# Designing a nanobody against acyl-coenzyme A thioesterase 13

The target is acyl-coenzyme A thioesterase 13: MKGIQVDLLEPDRIVCSFKVTPPLPPLLNGGNFMHGGATATLVDLIGSAAILTVGTPSFGVSVEINVSYLDSAYPGEEVEVEAKALRVGKAVGVASVELRKKKTGKIIAQGHHTKYLALASKL

The starting nanobody, numbered sequentially: QVQLQESGGGLVQPGGSLRLSCAASGSTGSFDITGWYRQDPGKGRELVALIFIFASSAYAGSVKGRFTISRDNAKNTVYLEMSSLKPEDTAVYYCNADPTGHGGGSAYFWGQGTQVTVSS

Here is the predicted structure of the unmutated complex.
């Protein structure tokens, strides 16, 4: 996941991009594509970052991360990650995250990240 | 029981430079995401910069090219190096961090803030 560039940072929205690189060791025989674990990590971190752009009282705790895996991305392809804060209240923050092939716009994955913020607000 | 300490603020002339520090103490070792924020009196808190454990840093448009966020893992410290400072950068600067990573029972905390004043 090295080489992720943040292309846009604005209130309630963050856009990143990176080029898919081969995994260092193959874990399975057919593993020459971007692993689902990397996709989930992006939904986690970039989704959280979108919530944080709104100036929340804390980073919160993740209570749900969901990912729908729709397509694969292969080495040499560029992937664009767009995260948007859908709702950020005092108790709950929700972001959507979408991964697309940058060249074609084809959706690779979609997900949501829900954070519980209320513990910090009670301090 | 993590505590954040911001430091490095002060009075500086336009065009000057400052380096802010956000030091964490307590039971945690590393941060997945650390952010610097700033706030004028009577206004909302504005995100200035984010640093991720394994991605490039991110900056608000108003500071891009002038501010640099960085991390010293050995000291558990995140820095904000500010250059070409403008009167509009005058604010109290806060840091915020997730010292145990995402979602895993992380402590919630803000730093106390450090004042930056840019005036001639």
């Amino acid at each position: 996941m090295k080489g992720i560039q943040v292309d846009l940072l604005e209130p309630d929205r963050i856009v990143c991009s990176f080029k898919v690189t081969p995994p260092l060791p193959p874990l399975l025989n057919g593993g020459n594509f971007m692993h689902g674990g990397a996709t989930a990590t992006l939904v986690d971190l970039i989704g959280s970052a979108a919530i944080l752009t709104v100036g929340t009282p804390s980073f919160g705790v993740s209570v749900e991360i969901n990912v729908s895996y729709l397509d694969s991305a292969y080495p040499g392809e560029e992937v664009e990650v767009e995260a948007k804060a859908l709702r950020v209240g005092k108790a709950v923050g929700v972001a959507s995250v979408e991964l697309r092939k940058k060249k074609t716009g084809k959706i690779i994955a979609q997900g949501h990240h829900t954070k519980y913020l209320a513990l910090a607000s009670k301090l | 029981q993590v505590q954040l300490q911001e430091s490095g603020g002060g009075l500086v002339q336009p065009g000057g430079s400052l380096r802010l520090s956000c030091a964490a103490s307590g039971s945690t070792g590393s941060f997945d995401i650390t952010g610097w924020y700033r706030q004028d009196p009577g206004k909302g808190r504005e995100l200035v910069a984010l640093i991720f454990i394994f991605a490039s840093s991110a900056y608000a448009g108003s500071v891009k090219g002038r501010f640099t966020i960085s991390r010293d893992n050995a000291k558990n410290t995140v820095y904000l190096e500010m250059s070409s400072l403008k009167p509009e950068d005058t604010a109290v600067y806060y840091c915020n961090a997730d010292p145990t990573g995402h979602g895993g029972g992380s402590a919630y905390f803000w730093g106390q803030g450090t004042q930056v004043t840019v005036s001639s």

All structures and binding effects here are computed, not measured, and may be mistaken.

## S56I+A58L

In the binder's CDR2, S56 hydrogen-bonds to the backbone of target I4 and V6, while A58 rests against target V6 and L9. What do larger, hydrophobic residues do here?

Prediction: The variant binds far worse, and the starting design stays. No reliable pose emerges. Lost hydrogen bonding or crowding could be responsible.

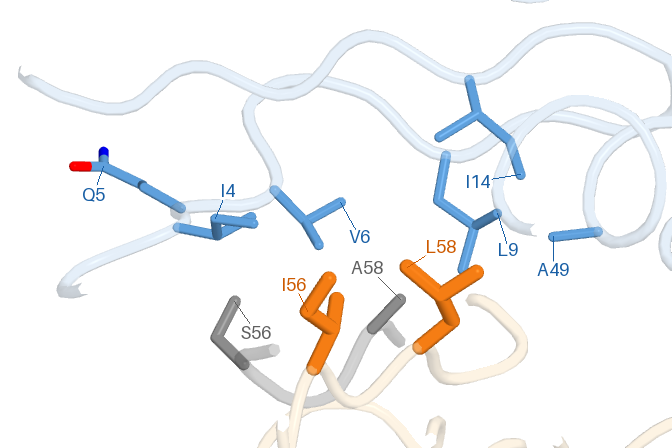
S56I+A58L near target I4, V6 and L9, with old side chains gray, new ones orange and target residues blue. The close-ups each come from a single predicted structure, whose polar contacts are dashed; a bond that most other predictions lack is treated as absent in the text.

## Y108P

Y108, in CDR3, grazes target S58, F59, A120 and L123. How does proline compare?

Prediction: It binds better, and Y108P is carried forward. Proline makes no lasting target contact, while binder Y37 gains target F59 and binder I33 loses target L45. The benefit may come from loop shape.

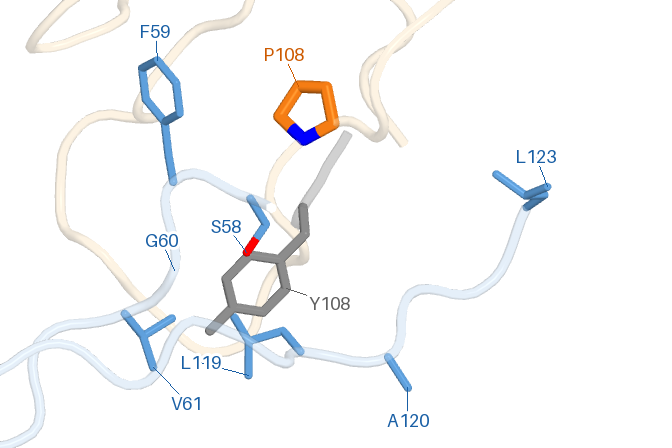
Y108P near target S58, F59, A120 and L123.

## S56T

Binder S56 now hydrogen-bonds to the backbone of target I4. What happens when threonine adds a methyl group?

Prediction: The variant binds better, so S56T joins Y108P. Threonine keeps the bond and also nestles against target I4 and Q5, suggesting that it adds packing without sacrificing the hydroxyl's role.

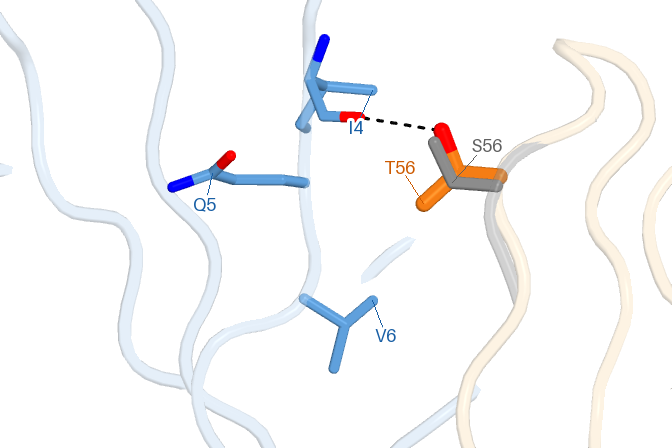
S56T beside target I4, Q5 and V6.

## L50N

L50, in CDR2, lightly contacts target L9 and A49. What does polar asparagine do here?

Prediction: It binds far worse than the best design so far and is dropped. Its pose is uncertain, but an amide may be poorly suited to these nonpolar surroundings.

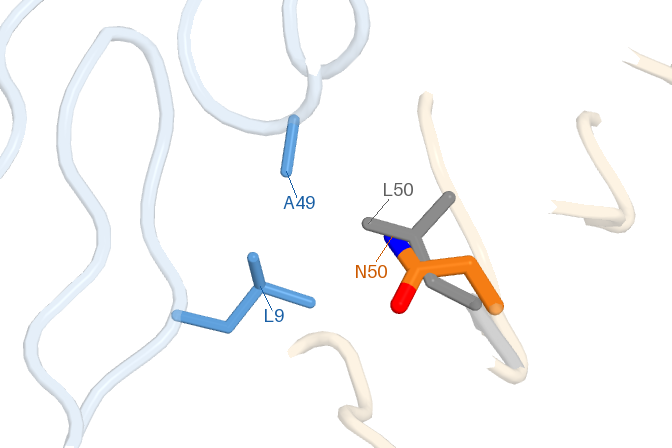
L50N laid onto the earlier pose, near target L9 and A49.

## A107M+P108Y

In CDR3, A107 lies against target F59, while P108 has no stable partner. What follows from introducing methionine and restoring tyrosine?

Prediction: The pair binds worse and is not kept. Tyrosine meets target F59, but methionine only brushes it. Methionine may fit less well than alanine, though the two effects are not separated.

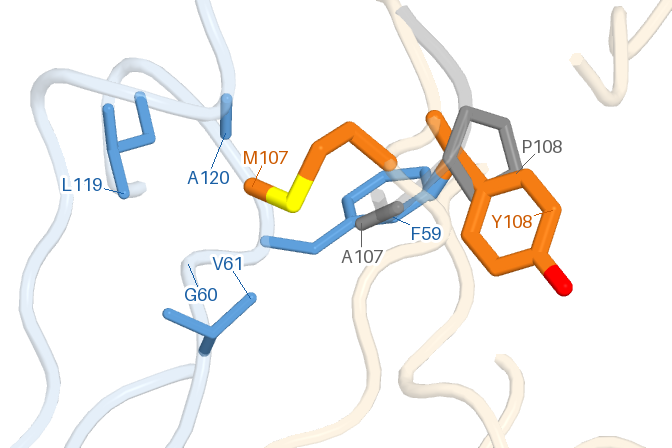
A107M+P108Y near target F59, G60 and V61.

## L50V

Binder L50 sits just within reach of target L9 and A49. How does valine, shorter but still hydrophobic, fare?

Prediction: It binds far worse, so leucine stays. Valine contacts target L9, but several interactions elsewhere disappear, including the salt bridge from binder D98 to target K115. Together with L50N, this suggests that leucine's shape matters as well as its hydrophobicity.

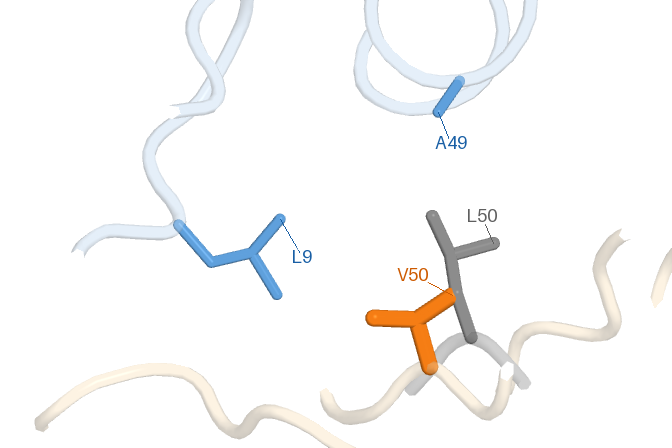
L50V beside target L9 and A49.

## I33S

I33, in CDR1, sits against the target's helical residues S48, A49 and L52. What is the effect of a small, polar serine?

Prediction: The variant binds far worse and is set aside. Serine only grazes target L52, and binder W110 loses target F59. Serine probably leaves the helix poorly covered.

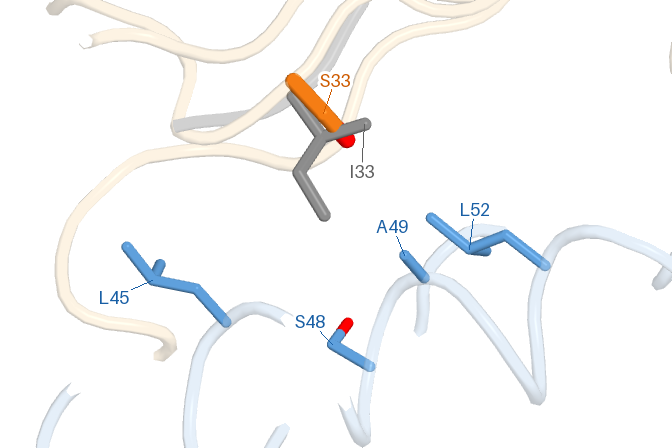
I33S among target L45, S48, A49 and L52.

## Y59V+P108Y

Y59, in CDR2, brushes target L9, and binder P108 makes no consistent contact. What do valine and tyrosine change?

Prediction: The variant binds about the same, and the best design so far stands. Valine still brushes target L9, and tyrosine skims target S58, F59 and G60. Both may be peripheral, or their effects may cancel.

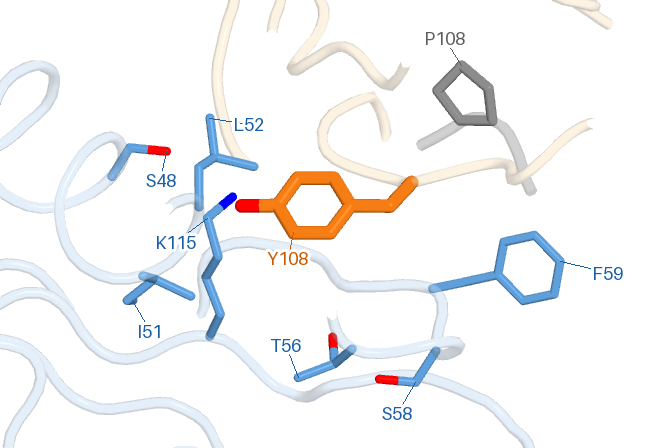
P108Y near target S58 and F59, with the old binder laid onto the new pose.

## D98F

D98, in CDR3, touches target F59 and forms a salt bridge with target K115. What if an aromatic ring replaces its charge?

Prediction: The variant binds worse, so aspartate remains. Phenylalanine contacts target L52 and F59, but the salt bridge goes. Binder Y37, N96 and W110 lose target F59, while binder P99 gains it. The new packing apparently cannot repay these losses.

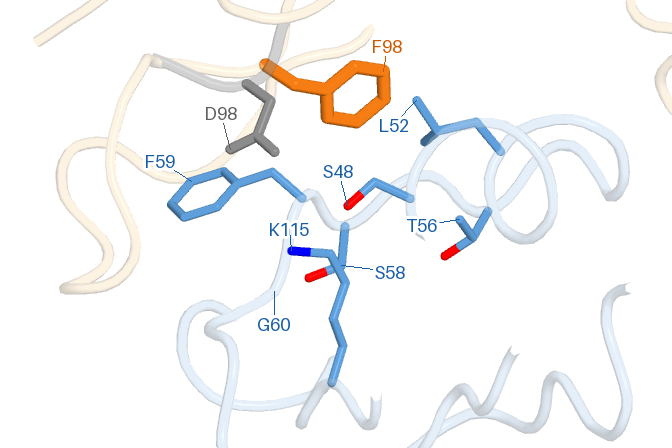
D98F near target L52, F59 and K115.

## T56N+F109I

Binder T56 bonds to the backbone of target I4 and lies against I4 and Q5. F109, in CDR3, meets target S121. How do asparagine and isoleucine compare?

Prediction: Together they bind worse, and neither is kept. Asparagine moves the hydrogen bond to target V6, isoleucine only grazes target A120, and binder F52 loses target I46 and A49. Either substitution could be loosening the fit.

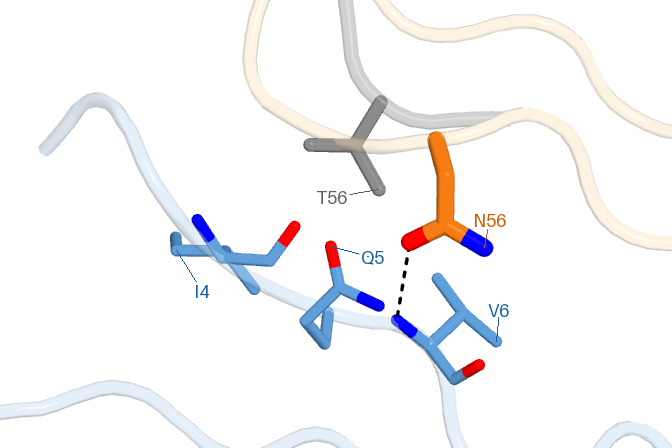
T56N beside target I4, Q5 and V6.

## I33N

Binder I33 covers target S48, A49 and L52. What about asparagine, polar but closer to isoleucine in size than serine is?

Prediction: It binds far worse despite a hydrogen bond to the backbone of target L45, and isoleucine stays. Both polar replacements point to a need for hydrophobic bulk against this helix.

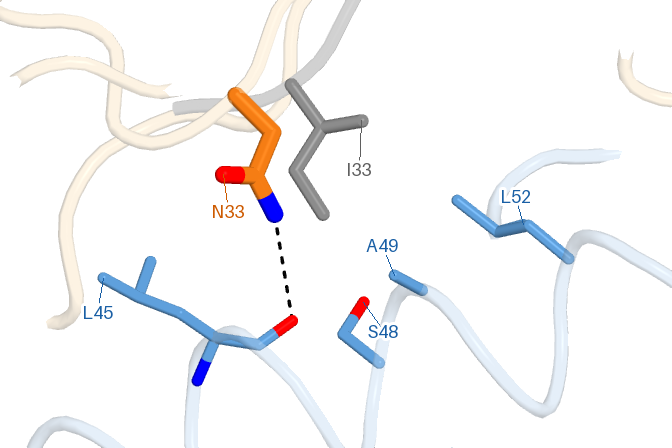
I33N among target L45, S48, A49 and L52.

## A58W+F109L

Binder A58 contacts target V6 and L9, and binder F109 contacts target S121. What happens with tryptophan and leucine in their places?

Prediction: The variant binds far worse and is discarded. Tryptophan reaches target L9 and T53, while leucine finds no steady partner. The nanobody shifts, and its Y37 loses a hydrogen bond to the backbone of target L52. Tryptophan's bulk may force that movement.

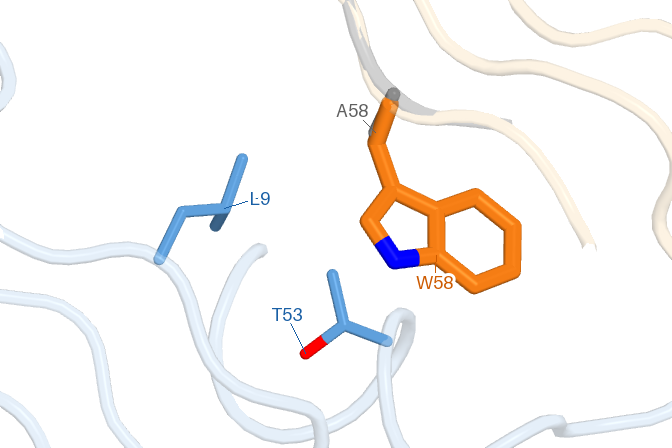
A58W near target L9 and T53, with the old binder laid onto the new pose.

## A58W+F109I

Binder A58 again starts against target V6 and L9, and binder F109 against target S121. Does pairing tryptophan with isoleucine change the picture?

Prediction: This variant also binds far worse than the best design so far and is dropped. Isoleucine makes no lasting contact, the pose shifts, and the same hydrogen bond breaks. The shared tryptophan is a likely cause, but both variants also remove F109.

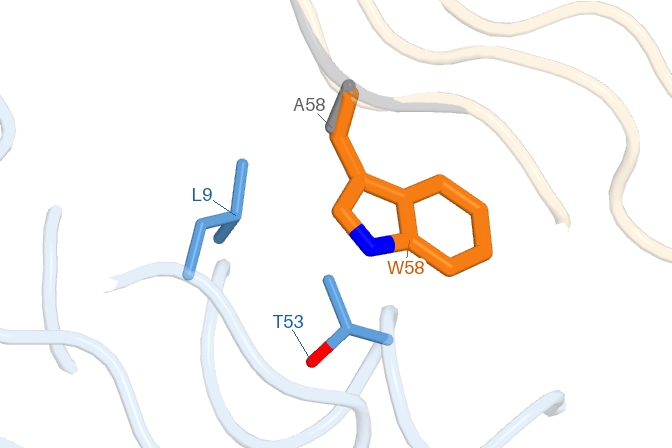
A58W beside target L9 and T53, with the old binder overlaid on the new pose.

## S57N

S57, in CDR2, has only a glancing contact with target V6. What does asparagine do?

Prediction: It binds worse, so serine is retained. The contact stays faint, but binder T56 changes how it bonds to target I4, binder F54 loses I4, and binder F52 trades target I46 for V6. The cost may lie in rearranging the loop.

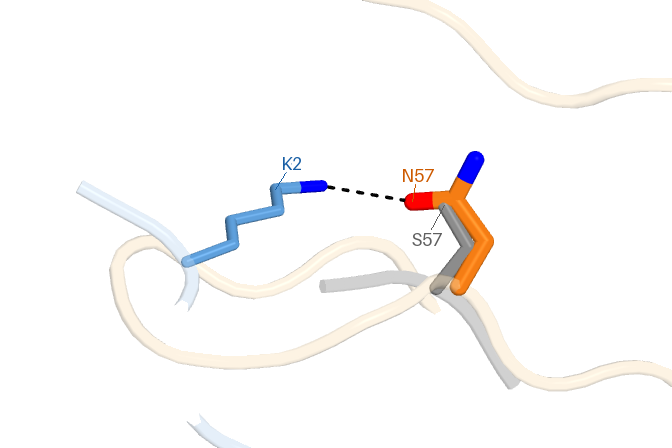
S57N with target K2.

## A58G+P108Y

Binder A58 rests on target V6 and L9, while binder P108 has no regular contact. What comes of trimming alanine to glycine and restoring tyrosine?

Prediction: The variant binds better, and both substitutions are kept. Glycine only skims target V6 and L9, while tyrosine lies against target F59. Binder L50 settles onto target L9, and binder F52 gains target L45. Glycine may let CDR2 seat more closely. Restoring tyrosine brings no gain in the earlier pairs, which hints at glycine's importance, but A58G is never tested alone.

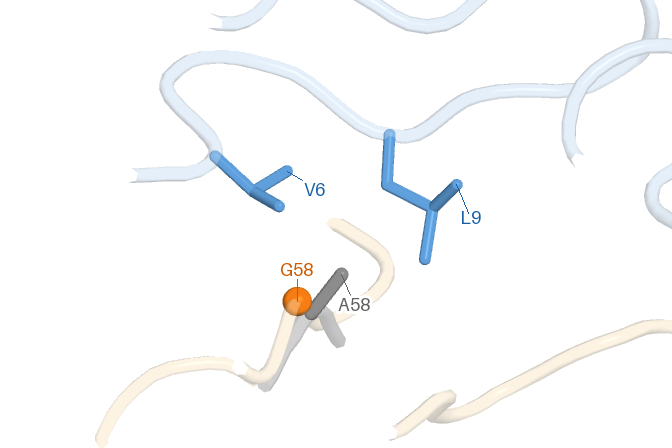
A58G beside target V6 and L9.

## S56T+A58G

The best design overall carries S56T+A58G, with position 108 back at tyrosine, and is predicted to bind far better than the start.

Its sequence is: QVQLQESGGGLVQPGGSLRLSCAASGSTGSFDITGWYRQDPGKGRELVALIFIFATSGYAGSVKGRFTISRDNAKNTVYLEMSSLKPEDTAVYYCNADPTGHGGGSAYFWGQGTQVTVSS

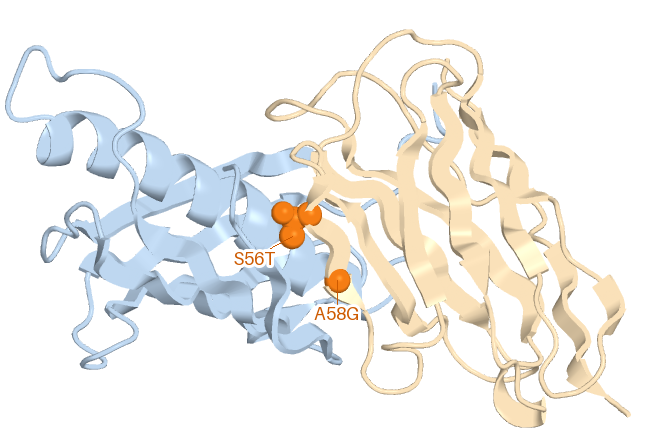
The final complex, with the target pale blue, the binder pale orange and S56T+A58G as orange spheres.

## What this target wants

The predictions favor hydrophobic cover for the target helix around L45, A49 and L52, supplied by binder I33, F52 and F54, with binder L47 and L50 against target L9. Binder P99 and Y108 meet target F59, and binder F109 and W110 contact target loops.

They also favor well-placed polar anchors: the binder's T56 bonding to the backbone of target I4, its Y37 to the backbone of target L52, and its acidic D98 pairing with target K115.

On the binder, the predictions favor a very small residue at 58 and argue against polar residues at 33, shortening L50 or making it polar, phenylalanine at 98 and asparagine at 57. Bulk at 58 or 107 and replacement of F109 also look unfavorable, though that evidence comes only from paired substitutions.